# Designing a nanobody against an ABM domain-containing protein

Our target is an ABM domain-containing protein from Chloroflexota: MPQINVLFRVKVKAGREDEFYKLAGEMGRSTRAEDEGCITFTYHRHTRDPNDFFLYEQWRDREALQAHLDRLKEVYGPVSEGDFLPASLMDFWDDVQVDMYNVVD

Our starting nanobody, numbered sequentially along its chain: QVQLVESGGGSVQAGGSLRLSCAASGRTDDILVMAWFRQAPGKERENVAVIFAFTGSTYYAESVKGRFTISRDNAKNTVYLQMNSLKPEDTAVYYCAAQSNAVFGSYPASTFRYWGQGTQVTVSS

Predicted starting complex, target first:
């Protein structure tokens, strides 16, 4: 199975930016420490726009990413109909975009 | 590139059932979203159902909720649409679609890059 490389971009709801900043740091540390097959998992906040974040993540294979997503449901609760991440996380964001990439080396 | 091939269309009496299949081939490992759309004569192509490949989460248009079920068989790279309690207004060409990105809030046809050729579903009174 090929390595999975994901760019995850979000716009955080007004008034929730600092709360999400703290959570994003905690998630990054937990994911890198606990999730087997995590190669890269780091949130970044835009230097000027405090609601603008992206997460760059890399996983050894599809199974590693799936296990991470399953653990998110255990930690953050259920996924609502029509969403792909737990409702408690989705509630932070006005906009979510996900794209996949191949490494260029 | 991804190729999508639909099958299972046909004619059925109102109240009947049909099961559509969409076989995906090519570079399928990075597909995030698969969906069914439909287009009735003289109308715009509309989203019917969506499935997220990694989580299995689903979305349904209100007009089909409770009657249609989207599902995926990962071993065969195949997505299904089980259509029950069919009505004449379900008559349309049904299209399978796929994309490697996801944008929440809506699933307009313009955001999907890969399309099948369509399969006709006709529901008579």

Every structure and binding outcome here is a computational prediction rather than a measurement.

## 1. F52Y and Y107L

The predicted consequence of F52Y and Y107L is weakened binding. In the reference, our best design so far, CDR2's Phe52 rests against target Phe84, and CDR3's Tyr107 hydrogen-bonds to the backbone of target Gly82. Leucine cannot make that side-chain bond, but this candidate has no reliable docked structure, so we cannot tell which replacement is responsible.

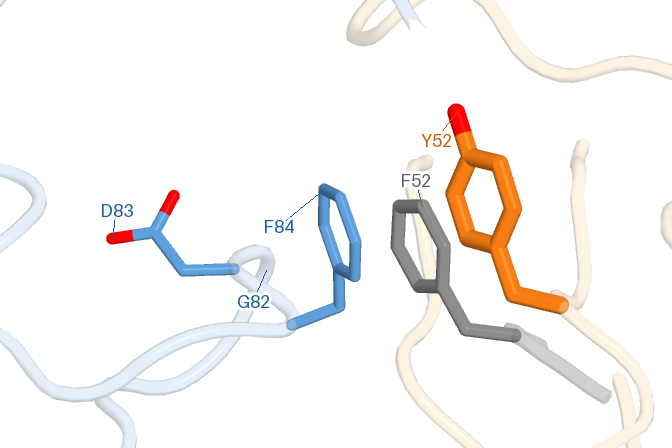
F52Y beside target Gly82, Asp83 and Phe84, with the old side chain gray, the new one orange and target residues blue. In every panel, a dashed line is a polar contact in that particular model; the text goes by what most predictions agree on, which may be fewer bonds.

## 2. D30I and T55W

As for D30I and T55W, the binder is predicted to bind about as well as before. In CDR1, Ile30 only grazes target Met100, where Asp30 sat snugly. In CDR2, Trp55 keeps threonine's contacts with target Leu69 and Phe84 and reaches Val6, Phe8 and Val98. However, hydrogen bonds to target Gln66 and Gly82 disappear while one to Val96 forms. Gains and losses may cancel, and we keep the reference.

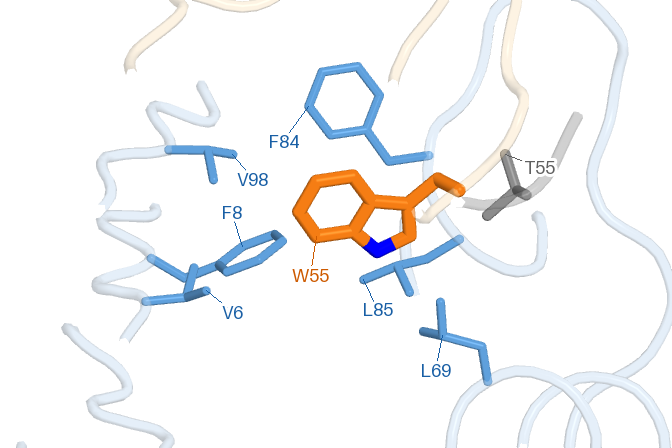
T55W among target Val6, Phe8, Leu69, Phe84 and Val98.

## 3. T55N

Grafting T55N onto the reference leaves its predicted grip essentially unchanged. The binder's Asn55 stays against target Phe84 and hydrogen-bonds to its backbone, but gives up target Leu69. This position seems to accept quite different side chains without rewarding them, so Thr55 stays.

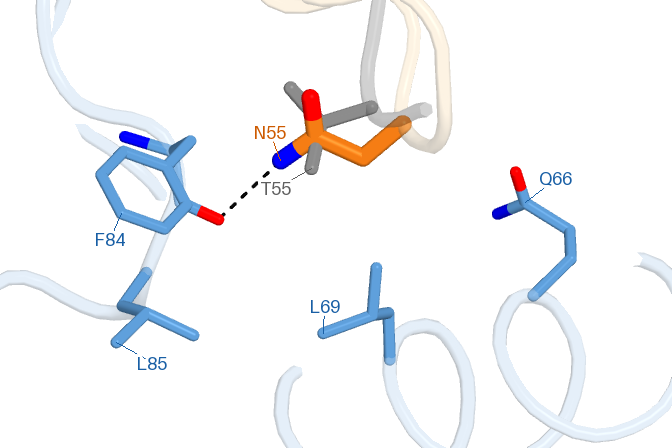
T55N near target Gln66, Leu69 and Phe84.

## 4. L32Q and F104W

L32Q and F104W, when placed in the reference, shift predicted binding unfavorably. CDR1's Leu32 lies against target Val98 and Met100, and CDR3's Phe104 against target Phe84, Met90 and Val96. Both patches are hydrophobic, so glutamine may be too polar or tryptophan too bulky. The modelled placement is too uncertain to tell us which.

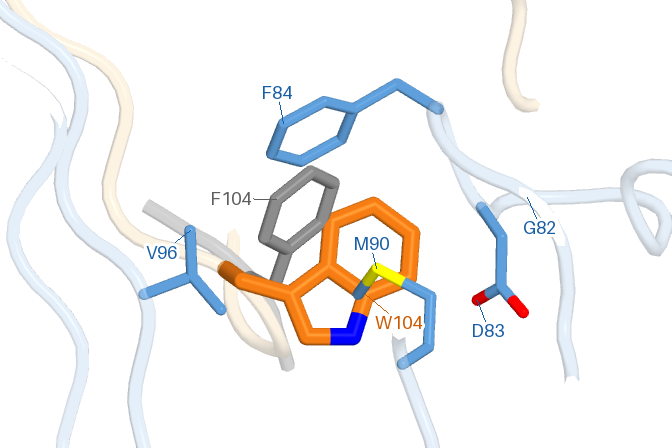
F104W near target Phe84, Met90 and Val96.

## 5. S57I and N101Y

The predicted affinity conferred by S57I and N101Y trails that of the reference. CDR2's Ser57 hydrogen-bonds to the backbone of target Asp83, while CDR3's Asn101 merely brushes target Val98 and Asp99. Isoleucine removes the hydroxyl and adds branched bulk, which could hurt. Without a trustworthy model of the complex, though, the tyrosine remains a suspect too.

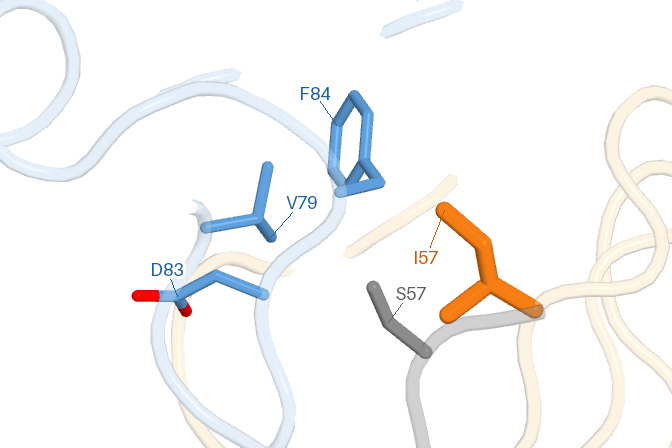
S57I beside target Val79, Asp83 and Phe84.

## 6. A53W and N101R

The predicted consequence of A53W and N101R is roughly preserved binding. CDR2's Trp53 leans on target Arg62, which alanine hardly reached, and the binder's Arg101 turns a glancing contact with target Asp99 into a salt bridge. Both look attractive, yet the pair brings no clear gain, perhaps because water competes for such charged groups. Neither is kept.

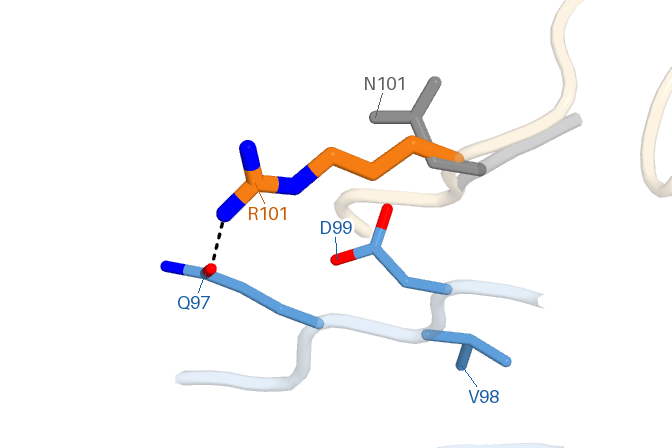
N101R near target Gln97, Val98 and Asp99.

## 7. G105R

As for G105R, the binder ends up binding better in the prediction. CDR3's Gly105 has no consistent partner, whereas arginine forms a salt bridge with target Asp83. The binder's Phe52 also settles against Asp83, and its Ala102 against target Phe84 and Val98. The charge pair plausibly steadies this target loop and helps the surrounding contacts close up. This candidate becomes the reference.

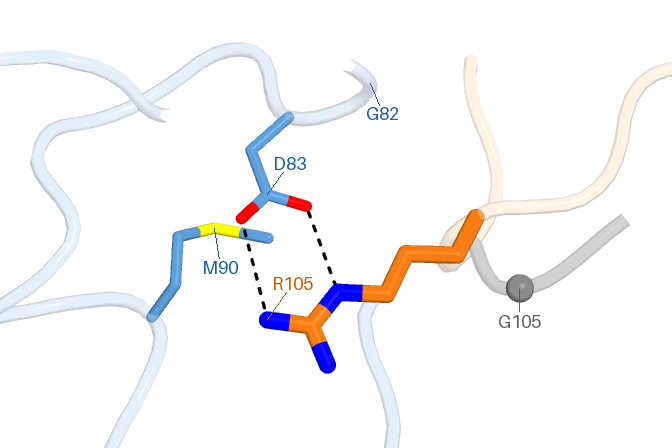
G105R with target Gly82, Asp83 and Met90.

## 8. F52M and S57D

Grafting F52M and S57D onto the reference greatly loosens its predicted grip. The binder's Met52 still meets target Phe84 but loses phenylalanine's contact with Asp83. Its Asp57 forms a salt bridge to target Lys73, giving up serine's contact with Val79 and hydrogen bond to Asp83. Binder Phe104 also loses a backbone bond to target Val96. The new charge pair apparently cannot cover these losses.

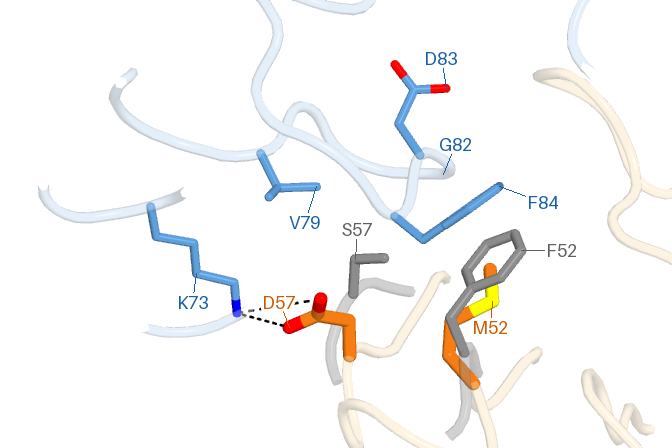
F52M and S57D with target Lys73, Val79, Asp83 and Phe84.

## 9. V103Y

V103Y, when placed in the reference, leaves predicted binding about where it was. CDR3's Val103 skims target Phe84 and Val96, while tyrosine lies against target Gln97. Binder Asn101 trades close packing for a hydrogen bond with target Asp99, and binder Phe54 loses target Met100. Contacts seem reshuffled more than improved, so we retain valine.

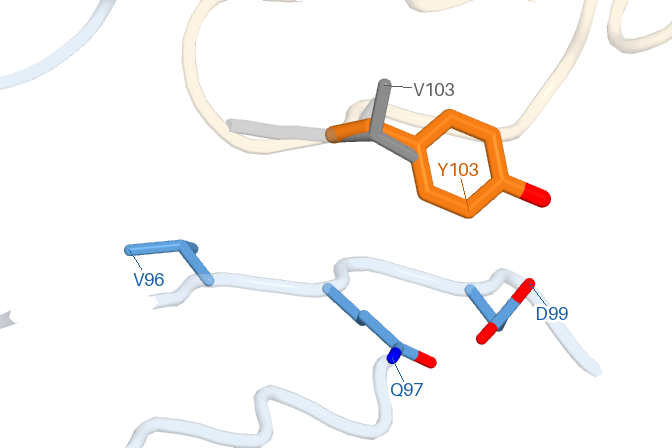
V103Y beside target Val96, Gln97 and Asp99.

## 10. S57G and F104M

The predicted affinity conferred by S57G and F104M exceeds that of the reference. The binder's Gly57 gives up serine's hydrogen bond and only brushes target Val79 and Asp83, but nearby Thr55 now nestles against target Phe84 and bonds to its backbone. Binder Met104 keeps phenylalanine's contacts with target Met90, Asp95 and Val96, including the backbone bond, though not Asp94.

Glycine may let CDR2 settle closer, or flexible methionine may fit its patch more comfortably. We cannot divide the credit, and both go forward.

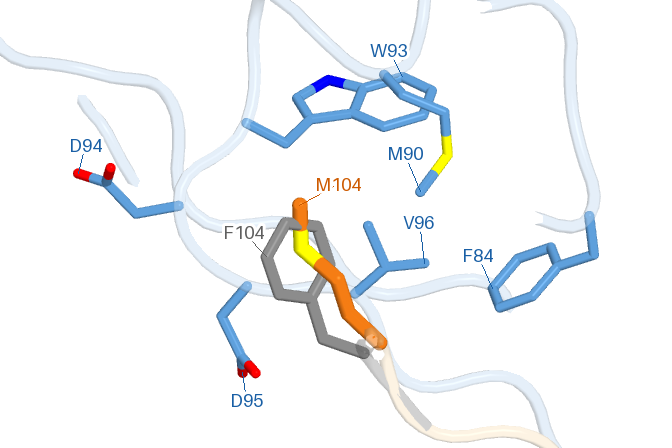
F104M among target Phe84, Met90, Asp94, Asp95 and Val96.

## 11. F54M and Y107G

The predicted consequence of F54M and Y107G is greatly weakened binding. Like phenylalanine, CDR2's Met54 lies along the target helix at Arg62, Leu65, Gln66 and Leu69, with a backbone hydrogen bond to Gln66. Binder Gly107, however, loses tyrosine's bond to target Gly82 and finds nothing in its place. The contacts point toward position 107, although this pair alone cannot establish that.

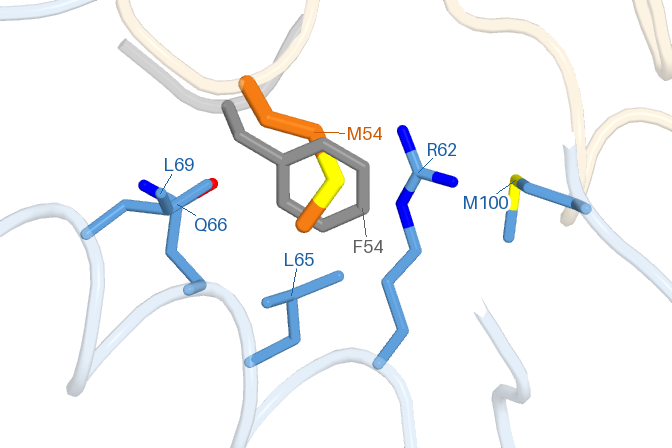
F54M against target Arg62, Leu65, Gln66 and Leu69.

## 12. F54M and A102I

As for F54M and A102I, the binder is predicted to bind better. Its Met54 again preserves the helix contacts. CDR3's Ile102 keeps alanine's backbone bond to target Val98 and offers a larger hydrophobic side chain to target Phe84 and Val98. Binder Ile31 gains a backbone bond to target Arg62, while binder Leu32 slips off Val98. Fuller packing is a reasonable explanation, but neither replacement is isolated. Both enter the reference.

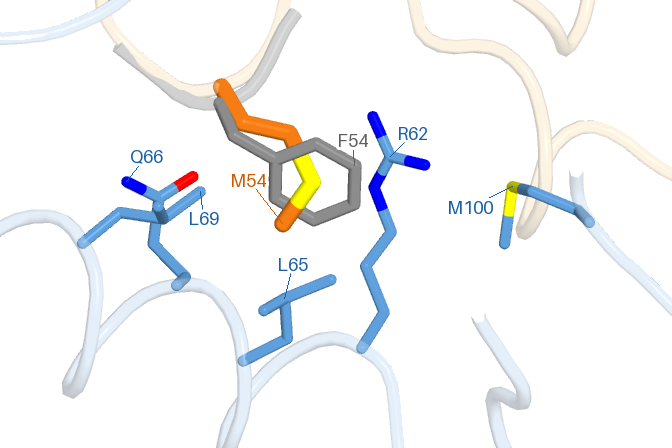
F54M with target Arg62, Leu65, Gln66, Leu69 and Met100.

## 13. Y107G

Grafting Y107G alone onto the reference loosens its predicted grip dramatically. The hydrogen bond to target Gly82 goes, and so does the salt bridge from binder Arg105 to target Asp83. Binder Met104 shifts from target Asp95 toward Phe84. We can infer that tyrosine both anchors the target loop and supports CDR3, which could also account for the loss in candidate 11.

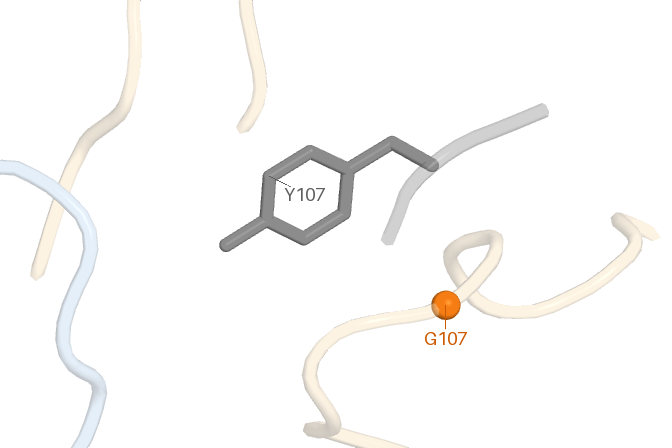
Y107G, with the old binder laid onto the new pose and no target residue close enough to draw.

## 14. T58S

T58S, when placed in the reference, leaves predicted binding much as it was. This CDR2 residue bonds to target Gly82 backbone to backbone, which serine does just as threonine did, although binder Tyr59 loses its contact with Gly82. The methyl group seems to matter little, and we stay with Thr58.

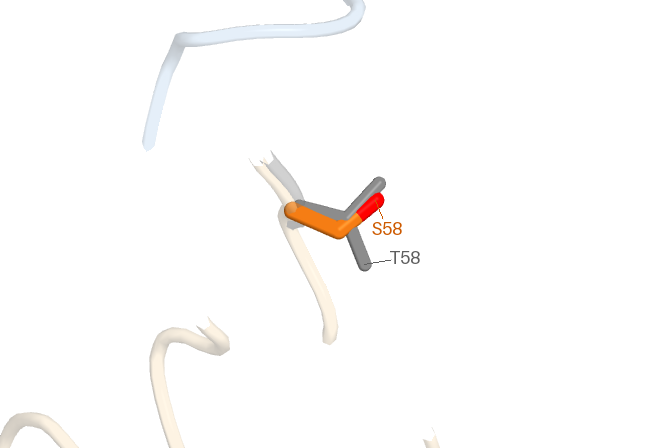
T58S, with no target residue near enough to be shown.

## 15. R27F and N101D

The predicted affinity conferred by R27F and N101D falls far below that of the reference. CDR1's Phe27 rests on target Pro2, which arginine only grazed. But where binder Asn101 lay against target Asp99, Asp101 now brings negative charges together. Repulsion is the likelier cause, and fits the earlier tolerance of arginine here, though we cannot clear R27F.

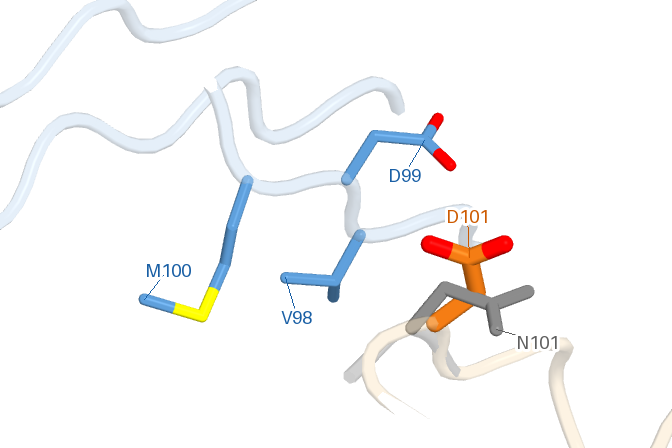
N101D beside target Val98, Asp99 and Met100.

## 16. D29E and S106N

The predicted consequence of D29E and S106N is weakened binding. CDR1's Glu29 keeps aspartate's contact with target Pro2 and its backbone bond to target Arg62. At CDR3 position 106, neither serine nor asparagine holds a lasting target contact. The contacts do not explain this loss.

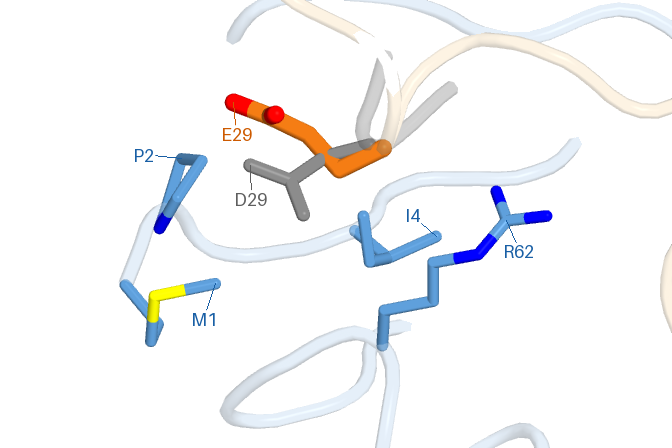
D29E near target Met1, Pro2, Ile4 and Arg62.

## 17. F52I and S100A

As for F52I and S100A, the binder is predicted to bind far worse. In the reference, Phe52 covers target Asp83 and Phe84, while CDR3's Ser100 scarcely reaches target Met100. This candidate cannot be placed with confidence. Tyrosine, methionine and isoleucine at position 52 have each accompanied a loss, suggesting a preference for a plain aromatic ring, but each came with another replacement.

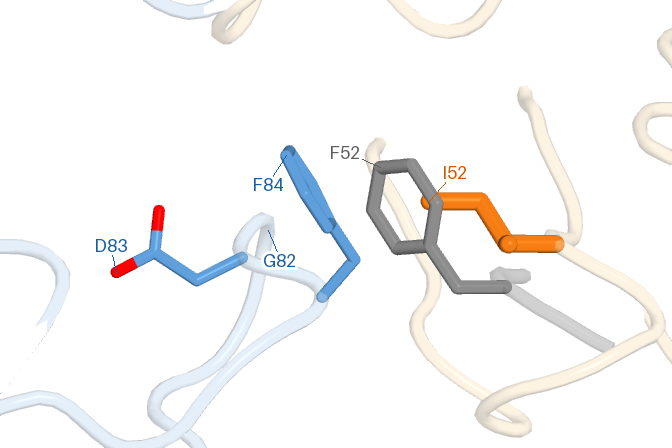
F52I near target Gly82, Asp83 and Phe84.

## 18. G57A

Grafting G57A onto the reference sharply loosens its predicted grip. The binder's Ala57 brushes target Val79 and Asp83, as glycine did, and now Phe84 too, while binder Thr55 no longer sits against Phe84. Even a methyl group may crowd this spot or disfavor the loop's shape. Serine's hydrogen bond may have partly offset such a cost earlier, and alanine offers no equivalent.

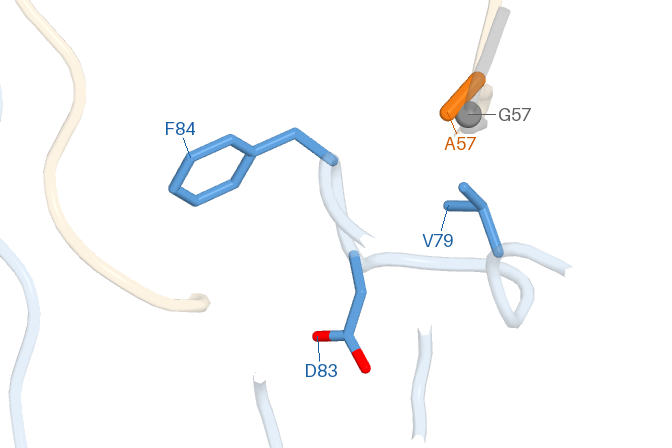
G57A beside target Val79, Asp83 and Phe84.

## 19. D29I and L32F

D29I and L32F, when placed in the reference, shift predicted binding unfavorably. The binder's Ile29 keeps the Pro2 contact and Arg62 backbone bond, and adds packing with target Met1, Ile4 and Arg62. Its Phe32 retains target Met100 and reaches Leu65. These broader contacts do not explain the decline, though removing a negative charge near Arg62 or crowding CDR1 might contribute.

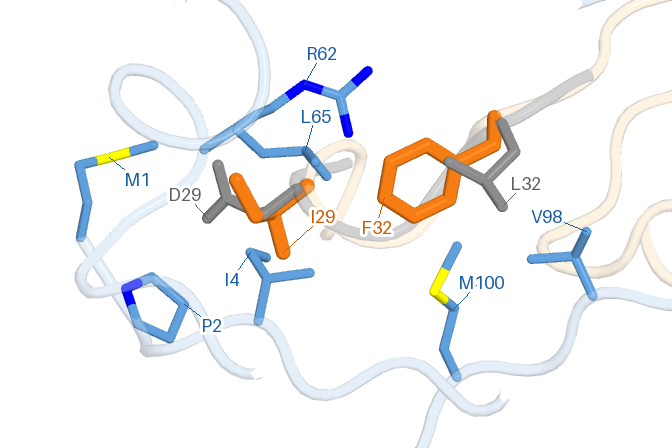
D29I and L32F among target Pro2, Ile4, Arg62, Leu65 and Met100.

## What this target wants

The best design is candidate 12, carrying F54M, S57G, A102I, F104M and G105R. It is predicted to bind far better than the starting nanobody, with a confidently modelled interface.

Its sequence is: QVQLVESGGGSVQAGGSLRLSCAASGRTDDILVMAWFRQAPGKERENVAVIFAMTGGTYYAESVKGRFTISRDNAKNTVYLQMNSLKPEDTAVYYCAAQSNIVMRSYPASTFRYWGQGTQVTVSS

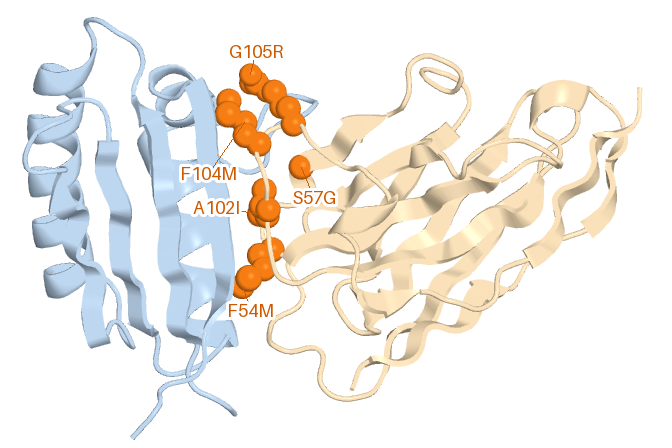
The final complex, with the target pale blue, the binder pale orange and the side chains that differ from the start as orange spheres.

The predictions favor a firm hold on the target loop from Gly82 to Phe84. The clearest evidence comes from single replacements in the binder: Arg105 to pair with target Asp83, Tyr107 to bond with the Gly82 backbone, and glycine rather than alanine at 57. Binder Phe52 and Thr55 lie against target Phe84, and position 58 contributes through its backbone.

Around that loop, the predictions favor hydrophobic side chains of moderate size, though these arrived in paired replacements. Binder Met54 follows the helix at target Leu65 and Leu69. Binder Ile102 and Met104 cover target Phe84, Met90, Val96 and Val98 while their backbones bond to the target strand.

They argue against stripping away Tyr107 and, less certainly, against replacing Phe52, placing an acid opposite target Asp99, or making CDR1 more hydrophobic. Extra bulk at binder positions 53, 55 and 103 brings no clear predicted gain. Above all, they favor additions that preserve the existing hold on the target's loop and strand.